Tuning a nanobody against a Peptidase M15A C-terminal domain-containing protein

The starting design is a nanobody (VHH) that lies across several strands and two loops of its target, a Peptidase M15A C-terminal domain-containing protein from Pseudomonadota. All structures here are predictions, and every gain or loss in binding is computed from them rather than measured.

Target sequence: MGNLTTNISRHELECNCGECDVNIQDHEPIIQVVQNVCDVFAEIFGVKKVVLIITSPARCYEYNRIPVAEGGPGSDDQSQHPRCNAIDFIILVNGKQVNPERIHAYLCTRHPHKYGFGLYKGKGKSKGFNHADTRAAEARWVAS

Starting nanobody: EVQLVESGGGLVQAGGSLRLSCVASGIIDDWTVLAWYRQPPGNERDWVATIYRDVTDSADSVKGRFTVSRDNAKNTLYLQMNSLEPEDTATYYCWDDFDEIWGQGTLVTVSS

Here is the predicted structure of the unmutated complex.
Amino acid sequence: MGNLTTNISRHELECNCGECDVNIQDHEPIIQVVQNVCDVFAEIFGVKKVVLIITSPARCYEYNRIPVAEGGPGSDDQSQHPRCNAIDFIILVNGKQVNPERIHAYLCTRHPHKYGFGLYKGKGKSKGFNHADTRAAEARWVAS
Amino acid sequence: EVQLVESGGGLVQAGGSLRLSCVASGIIDDWTVLAWYRQPPGNERDWVATIYRDVTDSADSVKGRFTVSRDNAKNTLYLQMNSLEPEDTATYYCWDDFDEIWGQGTLVTVSS
Repeated sequence: MGNLTTNISRHELECNCGECDVNIQDHEPIIQVVQNVCDVFAEIFGVKKVVLIITSPARCYEYNRIPVAEGGPGSDDQSQHPRCNAIDFIILVNGKQVNPERIHAYLCTRHPHKYGFGLYKGKGKSKGFNHADTRAAEARWVAS
Repeated sequence: EVQLVESGGGLVQAGGSLRLSCVASGIIDDWTVLAWYRQPPGNERDWVATIYRDVTDSADSVKGRFTVSRDNAKNTLYLQMNSLEPEDTATYYCWDDFDEIWGQGTLVTVSS
């Protein structure tokens, strides 16, 4: 049980750099956008609760620009993570990853004229992950 | 053809420990979802623990007693089982979520 929502705790929303206070604020709509995904897929799979793994929450500008080769996210200045309205995540049910394509389709259908939703296909032996942010203008993409 | 081979099972007294290994024939990395399941005699296969990047999660029945880990250089997934109980008796299987394949299983028998 999380301390903000069923699946989300405060510490999971902090920048991964480990050095700063950058965080997603409690009132940000992205928190409920992601929690809603968790609730819907728990119902679809008939489980009490899914496992949400947040791989990238808020990012300070310094961390956001660290190249992948140096262990960072490899993002540019256009990323929404420094705006503290974005979450990258995967969902597990009974130890198995929900296909990110299903989650992406749900998000795009649920929020049809706003927000940014990315489907990231994995490299190597990965099924990938989902990106969601609460930007005002609609953006949809598939990336690797 | 990707294959998973479990090992480390055996007979152990209640309260004891075992470490299971699962060697993958293909390369694994931090982004591969890997898991352990178990099938008690006469029962269905139940989820035990999963690892993804540095994050792990496990079934309530084994929390605090079992730890999943991996060594990507050896293409190996581990399950450290402590404080074993007779209810932990099962065939233990590893799972590669990307390829959707099971290993052959390794039998753990916990005697009272």

Numbering runs sequentially along each chain, not by an antibody scheme, and all changes are in the binder. Its CDR2 covers the strands, with Y52 against target I53, T55 and I90. Framework residues Y37, W47 and W102 meet the target loop spanning N94 to Q97. CDR1 and the acidic CDR3 face the lysine-rich loop spanning K123 to K127, where binder D96 and D99 form salt bridges with K125, and D97 and E100 with K127. This design is the first running best.

The first new design combines Y52I, W95P and F98L, and the modelled interaction gets much weaker. The original aromatic rings rest on the target's strands, K96, and K125 and S126, respectively. The variant cannot be placed reliably, so its contacts are unknown. Lost ring surface and a proline constraining CDR3 are both plausible causes.

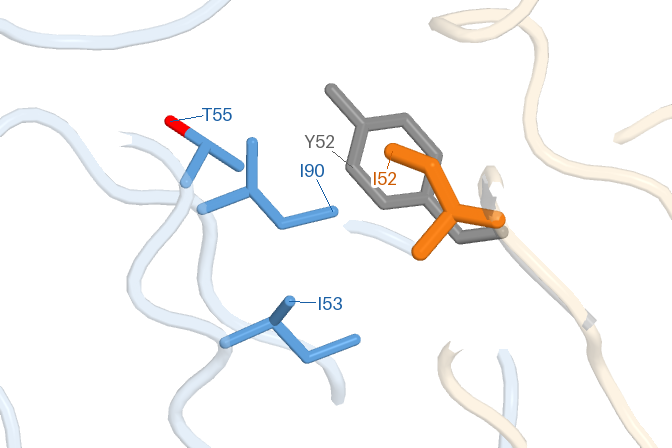
Y52I is shown with the old side chain in gray, the new one in orange, and target I53, T55 and I90 in blue. These views use one predicted model apiece and draw its polar contacts as dashes; the description keeps to bonds found in a majority of the models.

With D57S, F98L and E100R, the modelled interface deteriorates sharply, again leaving no dependable binding position. Binder D57 originally touches target V51, and F98 lies along K125 and S126. E100R puts a positive charge where an acid paired with target K127, so repulsion may contribute.

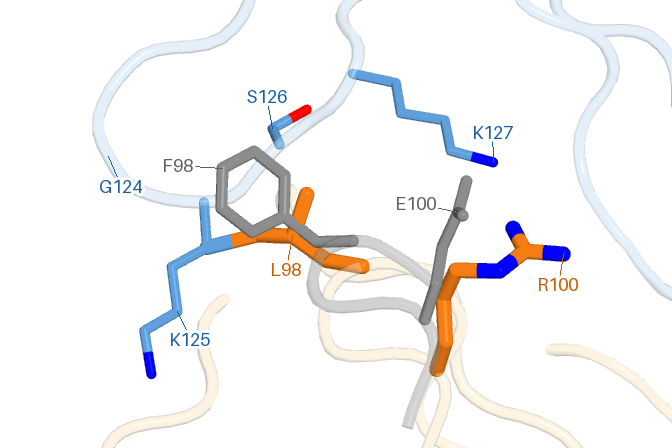
F98L and E100R are shown beside target G124, K125, S126 and K127.

Next come W31S, T32N and D97N, which make the modelled interaction far weaker. Binder S31 gains a hydrogen bond to the target K125 backbone while position 32 loses one. N97 still hydrogen-bonds to target Q97 and K127, but a neutral amide cannot keep the salt bridge. The nanobody also shifts, giving up framework contacts with target N94 and G95.

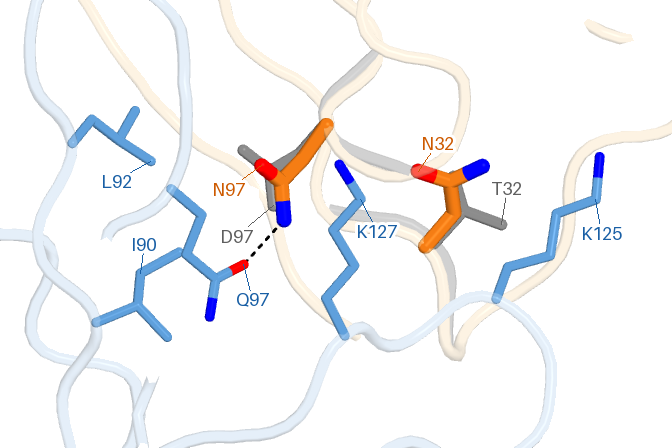
D97N and T32N appear near target Q97, K125 and K127, with the old binder laid onto the new pose.

D96E, D97Y and D99Q together cause a large deterioration in the modelled interface. The original aspartates all pair with target K125 or K127, and only position 96 stays acidic. No trustworthy arrangement emerges, perhaps because CDR3 no longer complements the loop's positive charge.

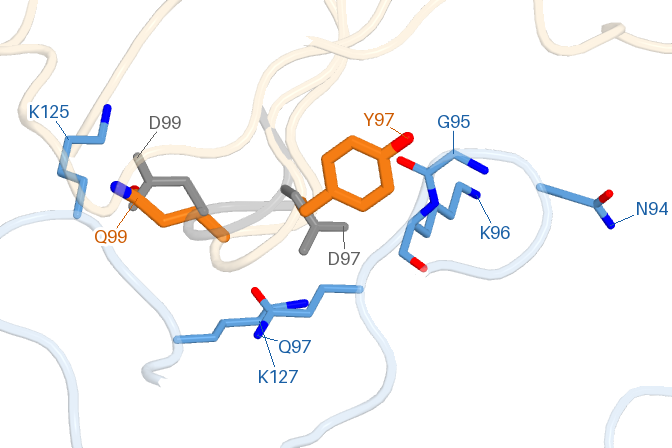
D97Y and D99Q appear near target Q97, K125 and K127, with the variant laid onto the earlier design's pose.

For T32D, V33T and E100Q, the modelled interaction is much weaker, and the binder's placement is uncertain. Beforehand, T32 hydrogen-bonds to the target K125 backbone, V33 touches Q97 and E100 pairs with K127. Net charge is unchanged, which suggests that total charge alone does not secure the fit.

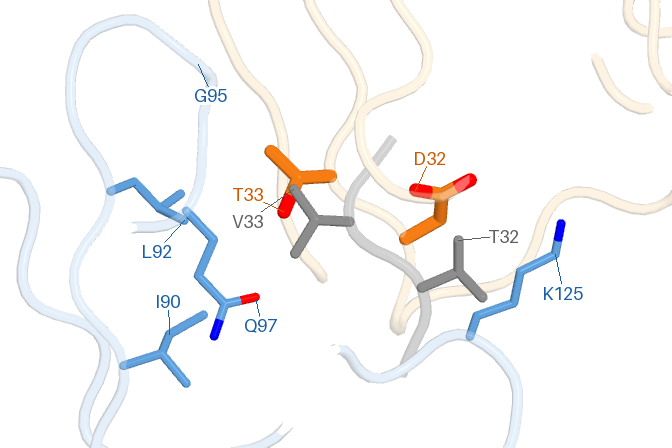
V33T and T32D are shown with target I90, L92, Q97 and K125.

D97S on its own makes the modelled interaction far weaker. The aspartate hydrogen-bonds to the target Q97 backbone and holds K127 through both a salt bridge and a backbone hydrogen bond. With serine, the model finds no convincing complex. This change isolates D97 as important, probably because a short, neutral side chain cannot supply its reach and charge.

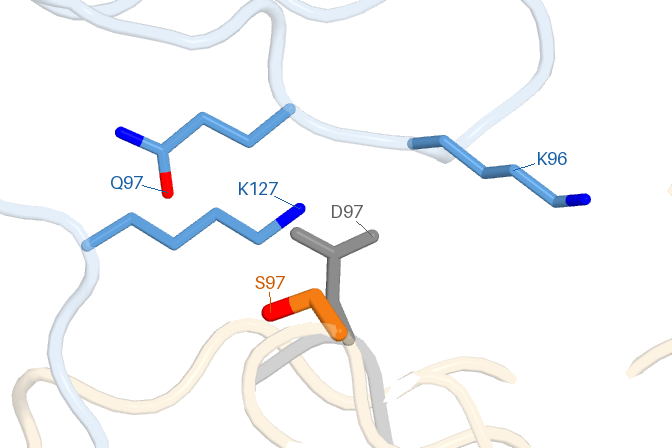
D97S is shown among target K96, Q97 and K127.

When V33Q, V55I and D97E are combined, the modelled interface deteriorates badly. The old residues contact target Q97, I53 and K127, while the new ones cannot be located with confidence. Glutamate preserves the charge at 97, so its extra length may be a problem, though either companion change could also be responsible.

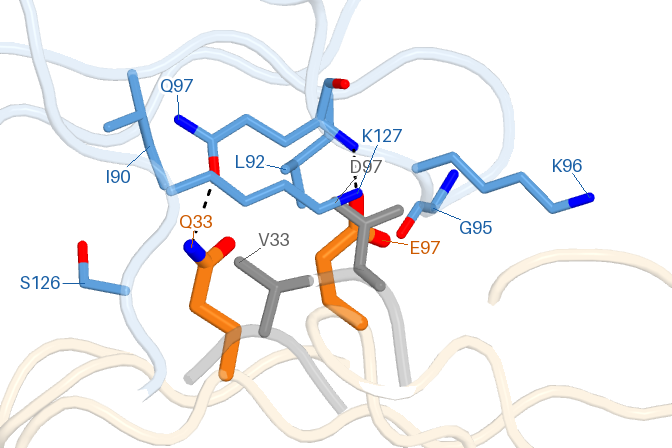
D97E and V33Q are shown with target L92, K96, Q97 and K127.

The next design carries only V55F, and the modelled interaction gets stronger. Valine touches target I53, whereas phenylalanine reaches both I53 and T55. The broad ring likely covers more of the nonpolar surface on this strand. V55F is carried forward in the new running best.

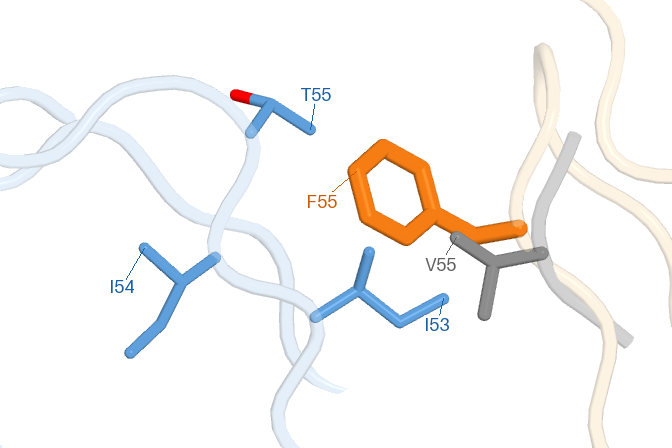
V55F is shown against target I53, I54 and T55.

Adding I27W, V33H and Y52W leaves the modelled interaction much weaker. W27 settles against target G124 and K125, H33 reaches L92 and K96 as well as Q97, and W52 trades I53 for F129. Meanwhile, binder T32 and T50 lose hydrogen bonds to the target backbone. The extra bulk may gain contact at the expense of polar fit.

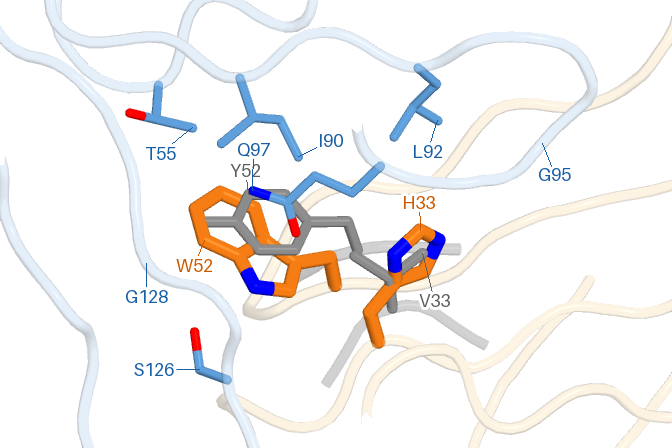
Y52W and V33H are shown with target T55, I90, L92 and Q97.

With T32N, D54R and F98Y, the modelled interface is essentially unchanged. Y98 keeps the ring's contacts with target K125 and S126, and position 54 has no lasting contact either way. N32 loses the hydrogen bond to the K125 backbone, but binder I27 and D29 now hydrogen-bond to that residue, so gains and losses may cancel. The running best stays as it is.

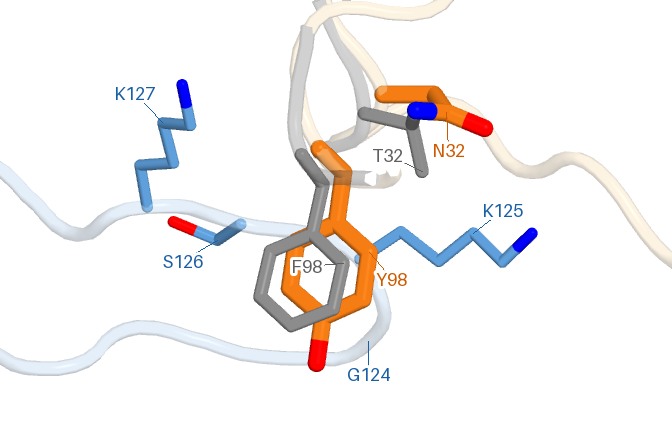
F98Y and T32N are shown along target G124 to K127.

A35S, Y52W and E100W follow, and the modelled interface deteriorates greatly. S35 gains a hydrogen bond to the target G95 backbone, and W52 keeps the tyrosine's partners. However, W100 only grazes K127, where glutamate made a salt bridge, and binder T32 lets go of K125. The looser hold on the lysine-rich loop is a plausible cause.

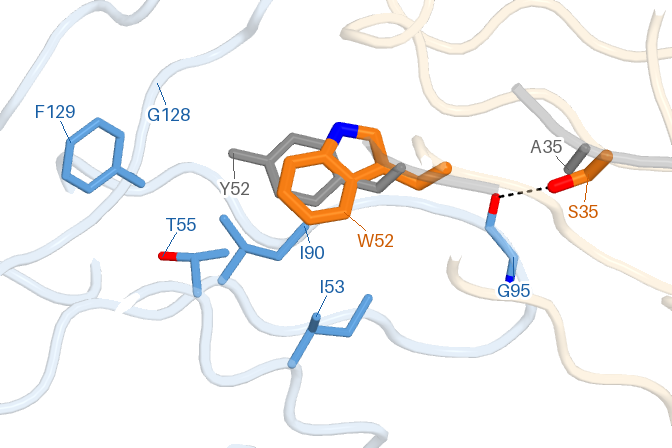
Y52W and A35S are shown with target I53, T55, I90 and G95.

Combining F55L, D97T and D99Y gives a far weaker modelled interaction, with no reliable docking geometry. The design removes the ring over target I53 and T55, along with acids that pair with K127 and K125. Given the D97S result, losing that aspartate might be enough to explain it.

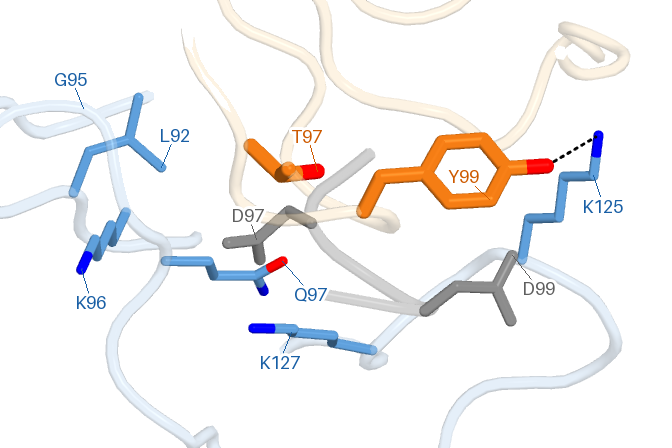
D97T and D99Y are shown near target K96, Q97, K125 and K127.

With W31N, T32Q and F98Y, the modelled interface improves. W31 had touched target F129 and made a backbone hydrogen bond to S126, whereas N31 rests on S126 and bonds to the K123 backbone. Q32 touches K125 without threonine's hydrogen bond, Y98 stays against K125 and S126, and binder I27 and D29 gain hydrogen bonds to K125. Those gains also appeared in the earlier F98Y design without a net benefit, so N31's new bond may be the difference, though nothing isolates it. All three changes join V55F in the running best.

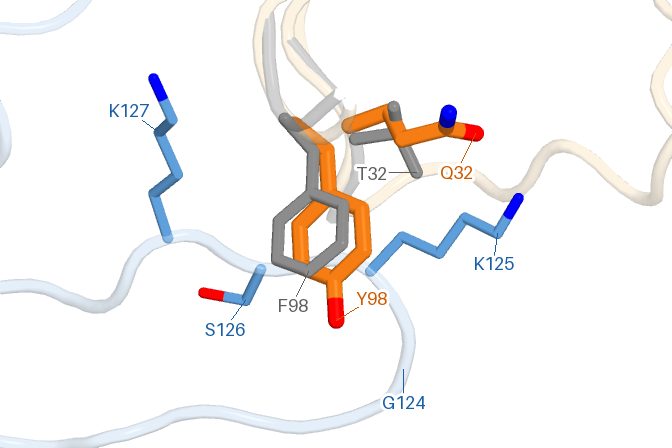
F98Y and T32Q are shown along target G124 to K127.

D29E, D30G and F55R make the modelled interaction weaker. E29 keeps the hydrogen bond to the target K125 backbone and adds contact with G124, while position 30 has no persistent contact before or after. F55, which in the running best lies on target V51 and I53, becomes an arginine touching only I53. A charged group probably suits that patch less well, and glycine may also loosen CDR1.

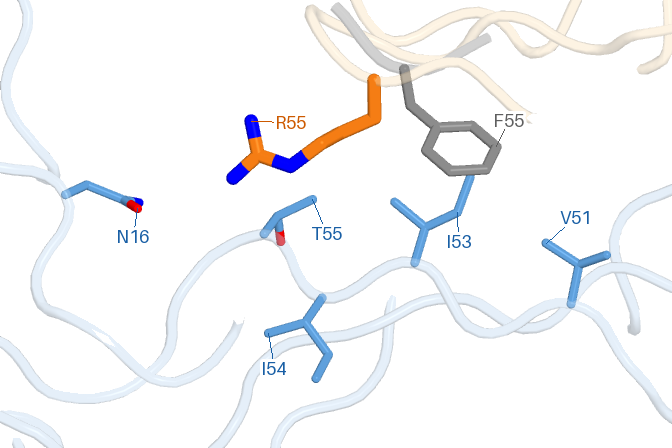
F55R is shown with target V51, I53, I54 and T55.

Y98E, made alone, causes the modelled interface to deteriorate sharply. Glutamate still touches target K125 and S126 and even adds a hydrogen bond to the K127 backbone, but binder I27 and D29 lose their hold on K125. The aromatic ring may help seat this loop against CDR1, a job that another acid does not do despite the nearby lysines.

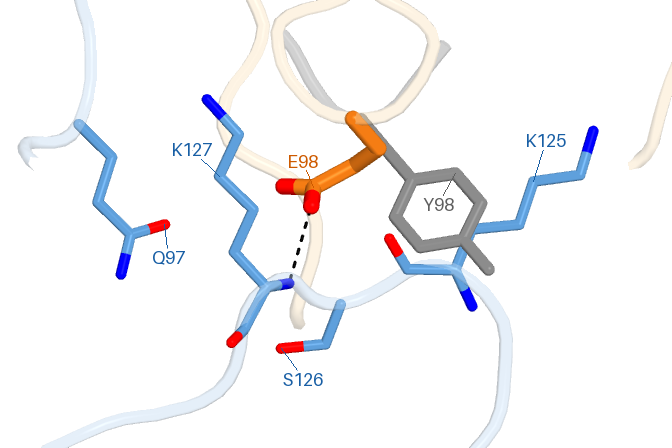
Y98E is shown with target Q97, K125, S126 and K127.

After N31D, F55W and D97E, the modelled interaction is much weaker. D31 lacks the hydrogen bond to the target K123 backbone, while W55 keeps contact with V51 and I53. E97 retains the salt bridge to K127 but loses the backbone hydrogen bond, and binder I27 and D29 release K125. Keeping the charge pair seems insufficient when the surrounding hydrogen bonds are disturbed.

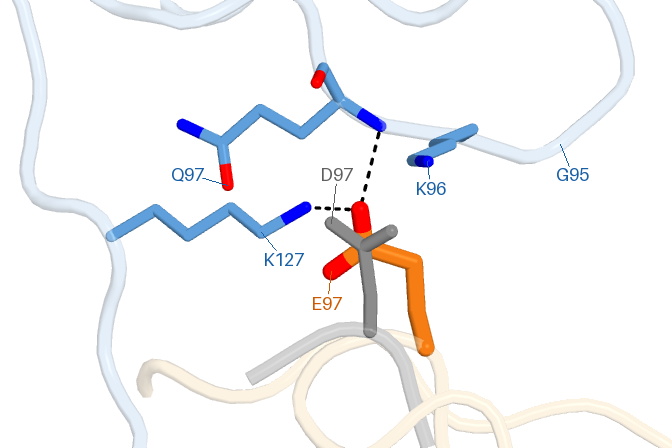
D97E is shown among target G95, K96, Q97 and K127.

Another design brings N31W, F55D and D99E, and the modelled interface deteriorates. W31 touches target K123 and S126 without asparagine's hydrogen bond, and D55 keeps I53 but loses V51. E99 preserves the salt bridge to K125, so the contacts point more toward positions 31 and 55, without separating them.

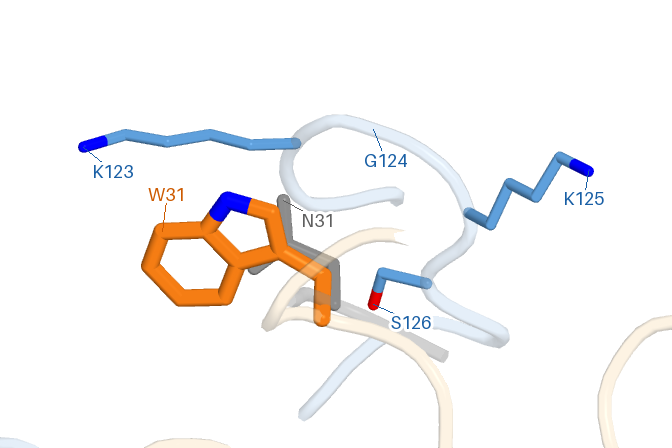
N31W is shown beside target K123, G124, K125 and S126.

With I27Q, D57N and S58Y, the modelled interaction gets stronger. Q27 keeps its backbone hydrogen bond to target K125, and position 58 makes no consistent contact in either form. N57 rests against V51, which the aspartate only brushed, perhaps because a neutral amide is easier to place by a nonpolar side chain. Binder D29 also gains target G124, and F55 shifts from V51 to T55. These modest differences do not single out a cause, and all three changes are kept.

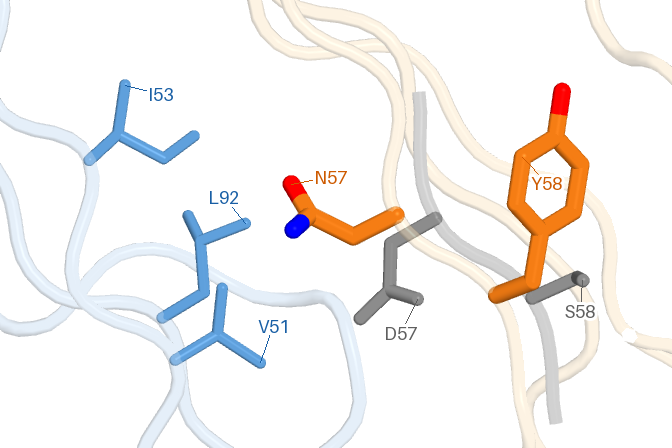
D57N and S58Y are shown with target V51, I53 and L92.

That design is the best overall. It carries I27Q, W31N, T32Q, V55F, D57N, S58Y and F98Y, its interface is confidently predicted, and its modelled interaction is far stronger than the starting design's.

Final nanobody: EVQLVESGGGLVQAGGSLRLSCVASGQIDDNQVLAWYRQPPGNERDWVATIYRDFTNYADSVKGRFTVSRDNAKNTLYLQMNSLEPEDTATYYCWDDYDEIWGQGTLVTVSS

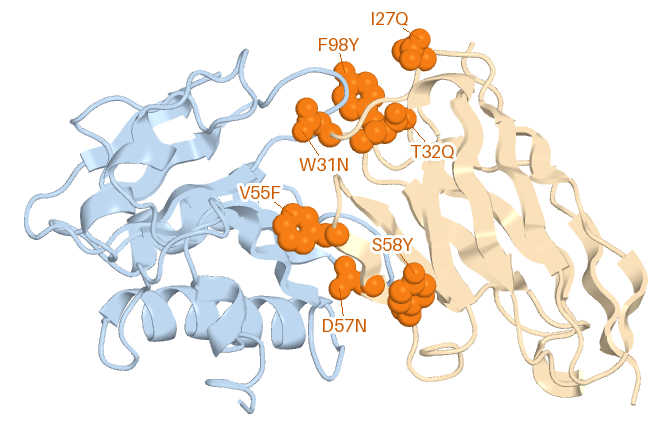
The final complex is shown with the target in pale blue, the binder in pale orange, and side chains that differ from the start as orange spheres.

The predictions favor a binder that holds the target's lysine-rich loop with well-placed acids and backbone hydrogen bonds. The clearest preferences are aspartate at binder 97, linking target Q97 and K127, and an aromatic ring at 98 against K125 and S126. The best design also keeps acids at 99 and 100 opposite the lysines and uses D29 and N31 to bond to the loop's backbone, though these positions were never changed alone.

On the strands, the predictions favor phenylalanine at binder 55 and, less certainly, tyrosine at 52 and a neutral amide at 57. Framework Y37, W47 and W102 cover the target's N94 to K96 stretch, but their preferences are untested. The main things to avoid are replacing D97 and swapping the ring at 98 for an acid. Designs with several changes also argue against a charge at 55, tryptophan or isoleucine at 52, and removing the acid at 100.